# Antibody Fv design against a PepSY domain-containing protein

The starting design was an antibody Fv directed at a PepSY domain-containing protein from Paracoccaceae. It sat across the target's C-terminal strand and the neighboring loops, making most of its contacts through the heavy chain.

Target sequence: MRATLSAFVLAMACAGTAVADRAPTPEETARISVALEALGYKSWDEIELEDDDADGPYWEVDDARDADGVEWDLRLDVEDLTVIDVERD

Starting design: VH: EVKLVESEGGLVQPGSSMKFSCTASGFTFSRSIMAWVRQVPGKGLEWVANINSRGKYKDYLDSLKSRFIISRDNAKNILYLQMSSLKSEDTATYYCARIELNGPLYYWGQGTTLTVSS VL: DIVMTQSQKFMSTSVGDRVSVTCKASQNINQRLAWYQQKPGQSPKALIYSASNRVSGVPDRFTGSGSGTDFTLTINNVQSEDLAYFCQQYSITGQTFGGGTKLEIK

Co-folded model of the target and the binder:
Amino acid sequence: MRATLSAFVLAMACAGTAVADRAPTPEETARISVALEALGYKSWDEIELEDDDADGPYWEVDDARDADGVEWDLRLDVEDLTVIDVERD
Amino acid sequence: EVKLVESEGGLVQPGSSMKFSCTASGFTFSRSIMAWVRQVPGKGLEWVANINSRGKYKDYLDSLKSRFIISRDNAKNILYLQMSSLKSEDTATYYCARIELNGPLYYWGQGTTLTVSS
Amino acid sequence: DIVMTQSQKFMSTSVGDRVSVTCKASQNINQRLAWYQQKPGQSPKALIYSASNRVSGVPDRFTGSGSGTDFTLTINNVQSEDLAYFCQQYSITGQTFGGGTKLEIK
């Protein structure tokens, strides 16, 4: 019984150490939303934390829509939310 | 310290081709959106082209898009501008710059002058 | 495209004067506007971002104001090195510059 619980806790910790993609927390969403609105985006679809080991982690924002309705895919820096990449659909 | 250094300019005849390079240091070039901006003598500044950090998305001043190609080498930290079918109207000082979508252009190269003269 | 218009290409002034350089955007850009100074033989230098915020190290004699479509750079105590000023919008759809305003110092 005790060994099984300890093994489960260790396995969970190991399984949870390198999640490549996740949704933002509510606090992270609020920060990212403020940054996107300040840039002039009116709406966007999904936001995911991408843990790409080649480029380090960044926020991926899908289909951010500008004032003209043009959709952009964005990458934001995790720490300061600056736009590190932009691509048009 | 962020540093952007354009290659040496030149005097060329109309119809010629030329390629500028810009060597970047002091920042993560592969995570930066880059641009070329030019200044015609006695006139204002004009966007020439920009390129996203991965080099997949490029945007050009409409009048230039058939003749100018922006590219980058992220392994060498170099931004390029290939110019073909040059016209006298392309005479300008060309600047390498880092784009700040959240703010102004803080980082400019020293500029390099292209003169297109018959 | 968002067109930035600086209606005065040249302004005559004297050292110590107060001048206002204006800039108009063709559509609402909120506060996404920068001002630049350019001295002879140098690349442009950012003075103001977000319409009214001074870049670190810029003297307080430079003041930016405005929002939406109408913007002003006010320069107090004009100095002999104050030569050309450009506005710029920095939206995600592109970045465009005004045509510039050159101070002619007497």

Residues are numbered sequentially along each chain, not by an antibody numbering scheme. All structures and effects on binding described here were computed, and none was measured.

Heavy-chain N52, S53 and R54 in CDR-H2 converged on target D85, while heavy-chain R31 in CDR-H1 paired with target D77. Heavy-chain I33, Y57 and L101 and light-chain I92 supplied largely nonpolar contacts around these polar ones.

1. The first variant combined heavy-chain R31I, S32V and S53N. R31 had formed a salt bridge with target D77 and a hydrogen bond to the target D55 backbone, S32 had grazed target I84, and S53 had hydrogen-bonded to target I84 and D85. Predicted binding was greatly reduced, and no reliable binding mode emerged. Losing the charge pair or crowding the small serine sites could have been responsible, but the edits could not be separated.

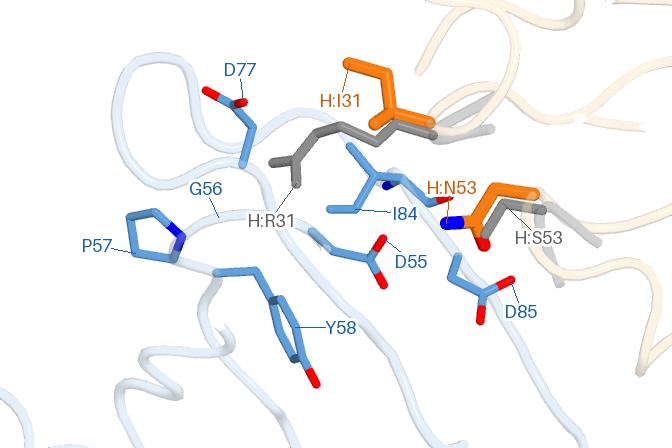
Heavy-chain R31I and S53N are overlaid on the earlier pose near target D55, D77, I84 and D85, with old side chains in gray, new ones in orange and target residues in blue. The close-ups each come from a single predicted structure, whose polar contacts are dashed; the text follows the consensus of the predictions, so the two can differ.

2. Heavy-chain I33E, Y57T and N102E were made together. I33 had rested on target I84, D85 and V86, Y57 on target W72, E87 and R88, and N102, in CDR-H3, on target L39. The variant was predicted to bind far worse and could not be placed with certainty. Adding carboxylates beside nonpolar patches of an acidic target was plausibly costly, as was removing the aromatic ring.

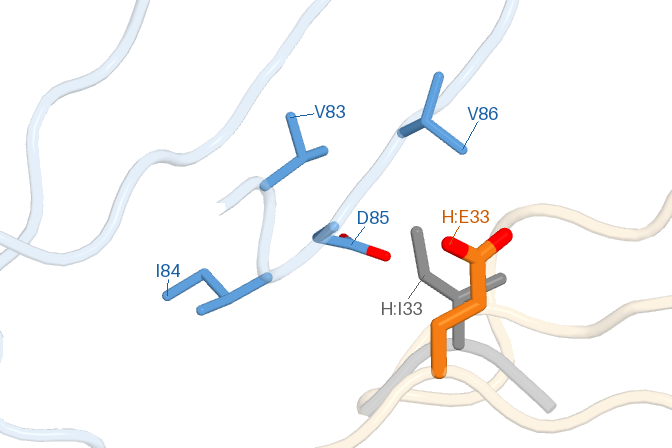
Heavy-chain I33E is overlaid on the earlier pose beside target V83, I84, D85 and V86.

3. Heavy-chain Y57I was paired with heavy-chain L101I. The tyrosine had lain against target W72, E87 and R88, and the CDR-H3 leucine against target V83. The pair was computed to be strongly unfavorable, leaving no dependable model of the complex. Isoleucine lacks tyrosine's reach and flat face, which may have mattered beside target W72.

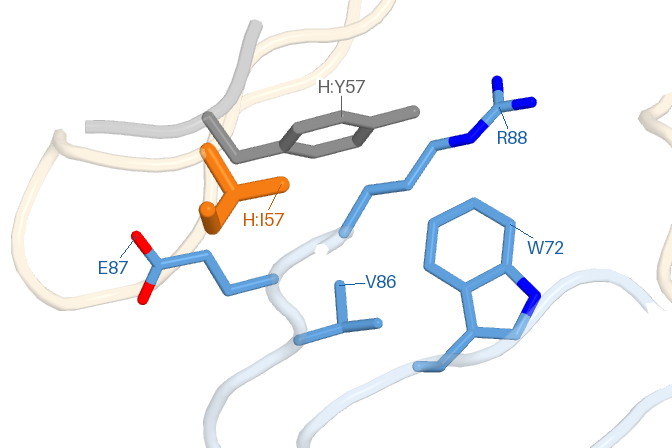
Heavy-chain Y57I is overlaid on the earlier pose near target W72, V86, E87 and R88.

4. Heavy-chain L101I was next combined with light-chain N30G and N53K. The leucine had touched target V83, while neither asparagine, in CDR-L1 and CDR-L2, had a persistent target contact. Predicted binding was improved, and all three edits were carried forward. I101 still met target V83, and the new light-chain residues stayed off the target. Heavy-chain K56 gained a salt bridge with target E87 and heavy-chain N102 a hydrogen bond to the target A38 backbone, although heavy-chain I33 left target I84. No single edit could be credited, but the tolerance of I101 pointed to Y57I as the likelier problem in variant 3.

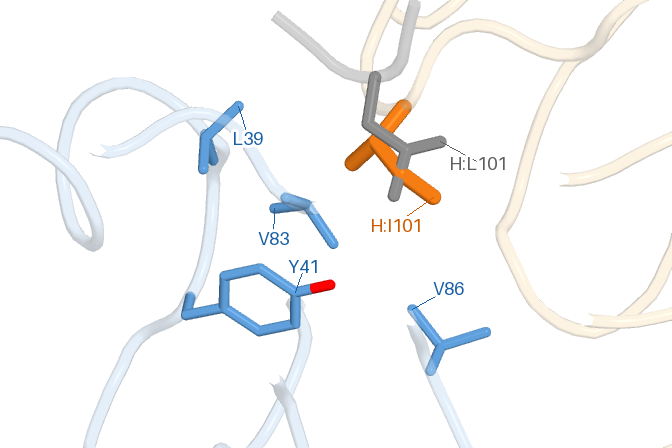
Heavy-chain L101I is shown with target L39, Y41, V83 and V86.

5. Heavy-chain E100S changed a CDR-H3 glutamate that had no lasting contact with the target. It was predicted to be highly deleterious relative to the best design so far, and the binding mode became uncertain. Direct contacts did not explain this, though an effect on loop shape was possible.

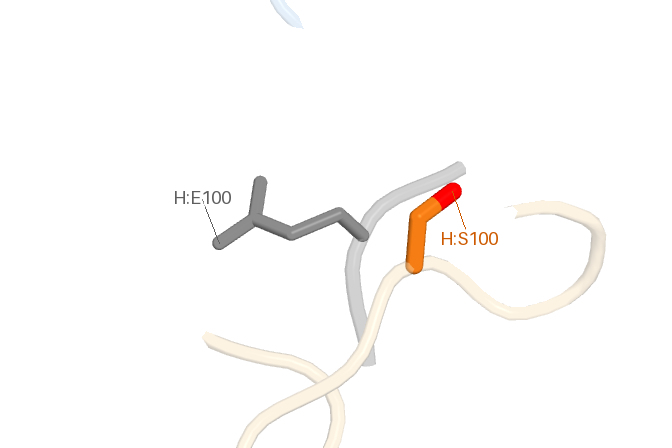
Heavy-chain E100S is overlaid on the earlier pose, with no target residue close enough to draw.

6. Light-chain T93V replaced a CDR-L3 threonine that had only brushed target V70 and W72. Predicted binding was essentially unchanged, and the edit was not kept. Valine made fuller contact with target W72, but the salt bridge between heavy-chain K56 and target E87 disappeared, perhaps offsetting it.

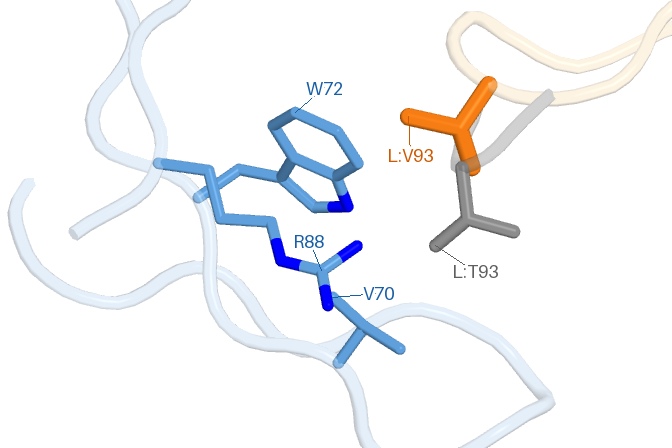
Light-chain T93V is shown with target V70, W72 and R88.

7. Heavy-chain Y57L and I101V shortened the side chains that had contacted target W72, E87 and R88, and target V83, respectively. This variant was predicted to bind worse. V101 still reached target V83, but L57 lay against target V86 and E87 and no longer met W72 or R88. Heavy-chain N52 also lost its hydrogen bond to target D85. As in variant 3, an aliphatic residue seemed a poor substitute for the ring, although V101 may have contributed.

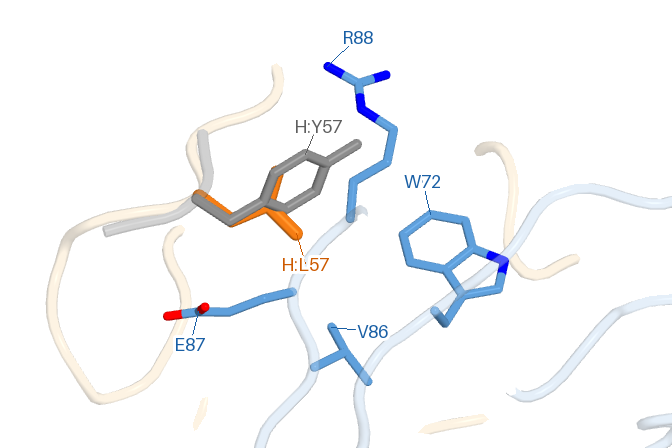
Heavy-chain Y57L is shown with target W72, V86, E87 and R88.

8. Light-chain Y90L altered a CDR-L3 residue with no regular target contact. The edit was computed to be favorable and joined the best design so far. L90 also stayed clear of the target, but heavy-chain I101 now reached target Y41, light-chain R32 reached target A67, and the heavy-chain R54 backbone hydrogen-bonded to target D85. Heavy-chain R31 lost its hydrogen bond to target D55, and heavy-chain K56 its salt bridge. The smaller side chain may have let neighboring loops settle differently.

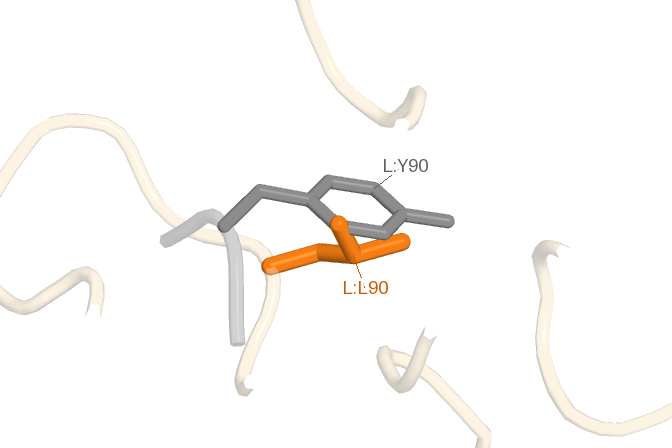
Light-chain Y90L is shown, with no target residue near enough to draw.

9. This variant carried heavy-chain R54S, Y57L and N102F. R54 had formed salt bridges with target D85 and E87 despite lying close to target R75. Y57 had covered target W72, E87 and R88, and N102 had touched target L39 and hydrogen-bonded to the target A38 backbone. Predicted binding was sharply reduced, with no trustworthy placement. Serine cannot form salt bridges and a phenylalanine side chain cannot donate a hydrogen bond, so several losses probably combined.

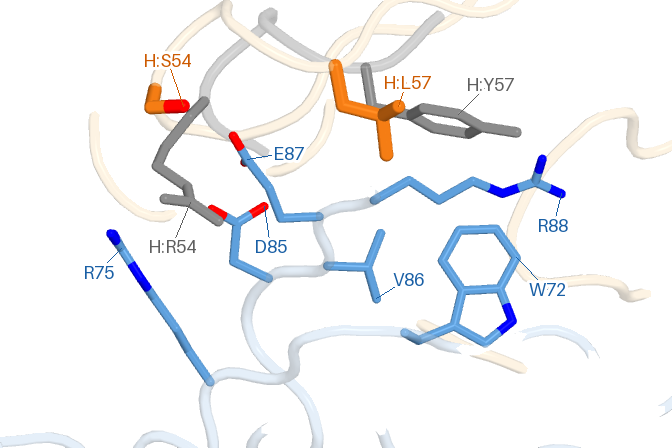
Heavy-chain R54S and Y57L are shown with target W72, R75, D85, E87 and R88.

10. Heavy-chain R31Q and S53D were combined with light-chain R32L. The arginines had paired with target D77 and D68, respectively, and the serine had hydrogen-bonded to target I84 and D85. The combination was predicted to be strongly deleterious. The Fv docked differently, with heavy-chain Q31 grazing target A67, heavy-chain D53 pairing with target K42, and light-chain L32 against target V83, I84 and V86. Removing positive charges while placing an aspartate opposite target D85 probably disfavored the original site.

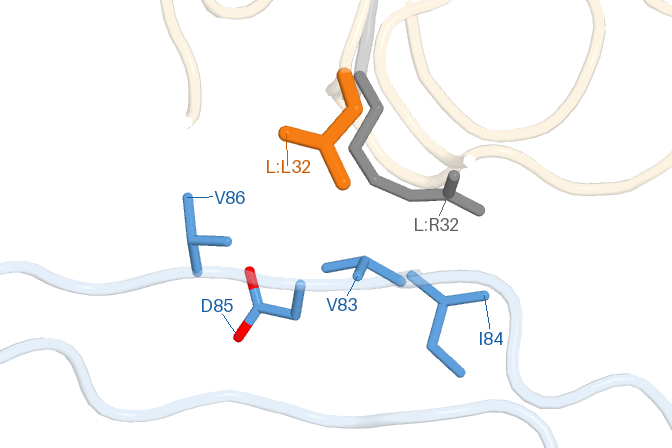
Light-chain R32L is shown near target V83, I84, D85 and V86, with the earlier binder overlaid on the new pose.

11. Heavy-chain R54Y alone replaced the arginine that had bridged target D85 and E87 beside target R75. The variant was predicted to bind much worse and had no well-defined position on the target. Pairing with the carboxylates apparently mattered more than relieving repulsion from target R75.

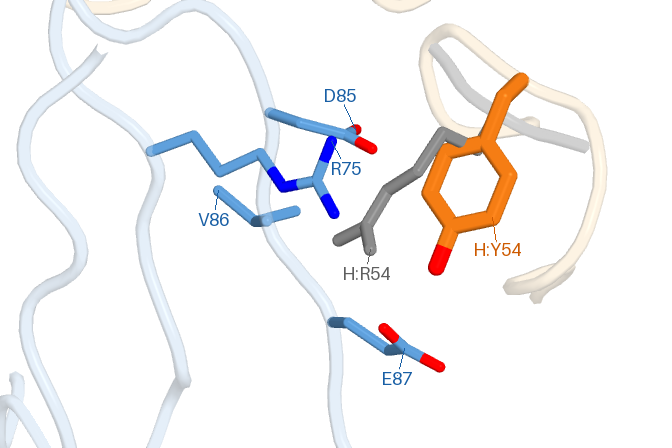
Heavy-chain R54Y is overlaid on the earlier pose near target R75, D85, V86 and E87.

12. Heavy-chain S32W enlarged a CDR-H1 residue that had only skimmed target I84. It was computed to be very unfavorable. Tryptophan made no fuller contact than serine had. Heavy-chain I33 gained contact with target I84 and D85, but heavy-chain R31 left target I84, and heavy-chain S53 and R54 lost hydrogen bonds to target I84 and D85, respectively. The bulk probably displaced its neighbors from the strand.

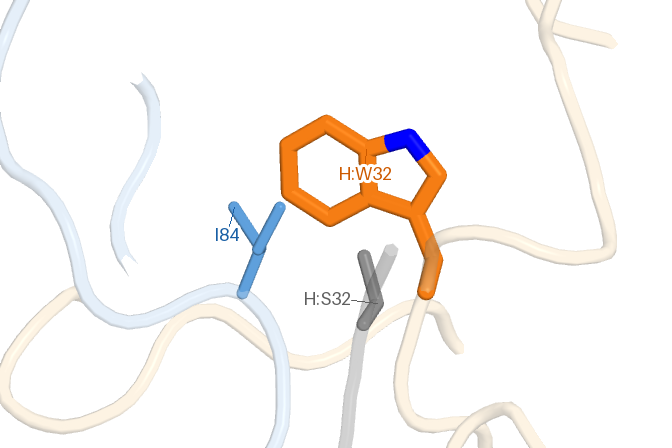
Heavy-chain S32W is shown beside target I84.

13. Heavy-chain N52A was paired with light-chain T93V. N52 had hydrogen-bonded to target D85 and the target V86 backbone, and T93 by now rested on target W72. Predicted binding was reduced. V93 kept that contact, whereas A52 only grazed the strand. Heavy-chain R31 gained hydrogen bonds to the backbone of target D55 and P57, but heavy-chain I101 left target Y41. Because T93V had earlier been neutral, the lost asparagine bonds were the likelier cost in this setting.

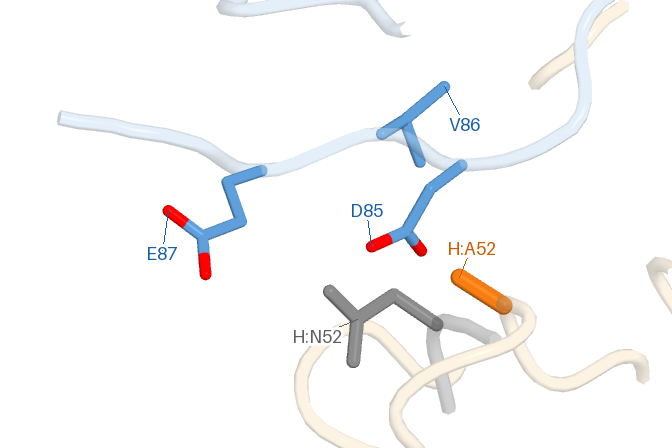
Heavy-chain N52A is shown with target D85, V86 and E87.

14. Heavy-chain R54K came with light-chain R32G. The former arginine had paired with target D85 and E87, and the latter had paired with target D68 and touched target A67. The variant was predicted to bind far worse. The pose shifted, and K54 remained near target R75 without forming either salt bridge. G32 just reached target A38, and heavy-chain R31 lost target D77. Positive charge alone may not have replaced arginine's broad hydrogen-bonding group, although the glycine could also have been responsible.

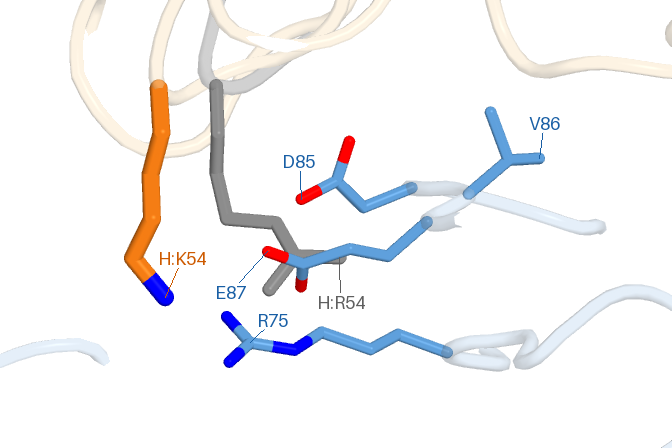
Heavy-chain R54K is shown with target R75, D85, V86 and E87.

15. Heavy-chain N52A was combined with heavy-chain E100S. The asparagine had hydrogen-bonded to target D85 and V86, while the glutamate had no stable target contact. The pair was predicted to be beneficial, and both edits were kept. A52 touched the strand only lightly, and S100 remained off the target. The pose shifted so that heavy-chain S30 and R31 hydrogen-bonded to target D55, while heavy-chain Y57 left target E87 and R88. Each edit had appeared in a variant with reduced predicted binding, so their effects seemed to depend on context. Together they may have permitted a new seating, though the contacts did not show how.

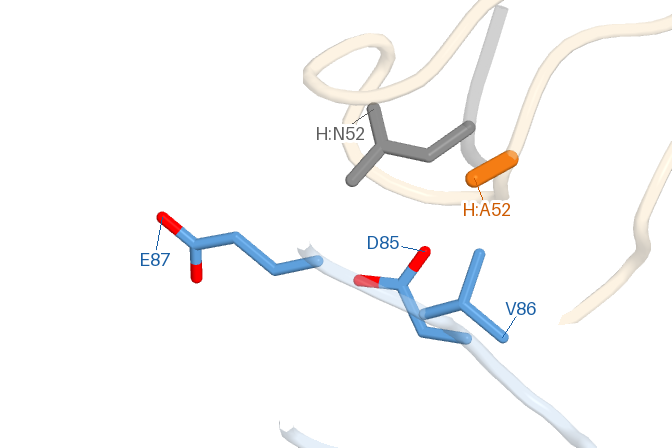
Heavy-chain N52A is shown beside target D85, V86 and E87.

Variant 15 was the best design overall and was predicted to bind far better than the start, with a confidently modelled interface. It carried heavy-chain N52A, E100S and L101I and light-chain N30G, N53K and Y90L.

Final design: VH: EVKLVESEGGLVQPGSSMKFSCTASGFTFSRSIMAWVRQVPGKGLEWVANIASRGKYKDYLDSLKSRFIISRDNAKNILYLQMSSLKSEDTATYYCARISINGPLYYWGQGTTLTVSS VL: DIVMTQSQKFMSTSVGDRVSVTCKASQNIGQRLAWYQQKPGQSPKALIYSASKRVSGVPDRFTGSGSGTDFTLTINNVQSEDLAYFCQQLSITGQTFGGGTKLEIK

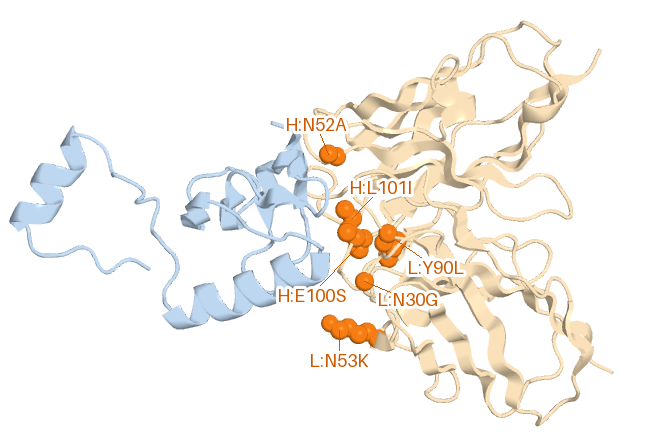
The final complex is shown with the target in pale blue, the binder in pale orange and side chains that differ from the start as orange spheres.

For this target, the predictions favored arginines facing its acidic residues. The clearest case was heavy-chain R54 against target D85 and E87. Heavy-chain R31 paired with target D77 and bound the backbone from target D55 to P57, though it was never edited alone. Small polar residues suited the edge of the strand and the loops, with heavy-chain S53 at target I84 and D85, and heavy-chain N102 at the backbone of target L81 and V83. Light-chain R32 ended up bonded to the backbone of target A38 and L39.

The nonpolar surface appeared to favor an aromatic residue at heavy-chain 57 against target W72 and V86, along with isoleucines at heavy-chain 101 against target V83 and at light-chain 92 against target Y41, W72 and V86. The predictions argued against bulk at heavy-chain 32, replacing heavy-chain R54 and, less directly, adding acidic residues at the interface. Most retained edits had little or no target contact, so the predictions also favored tuning the residues behind the interface, judged in combination as well as singly.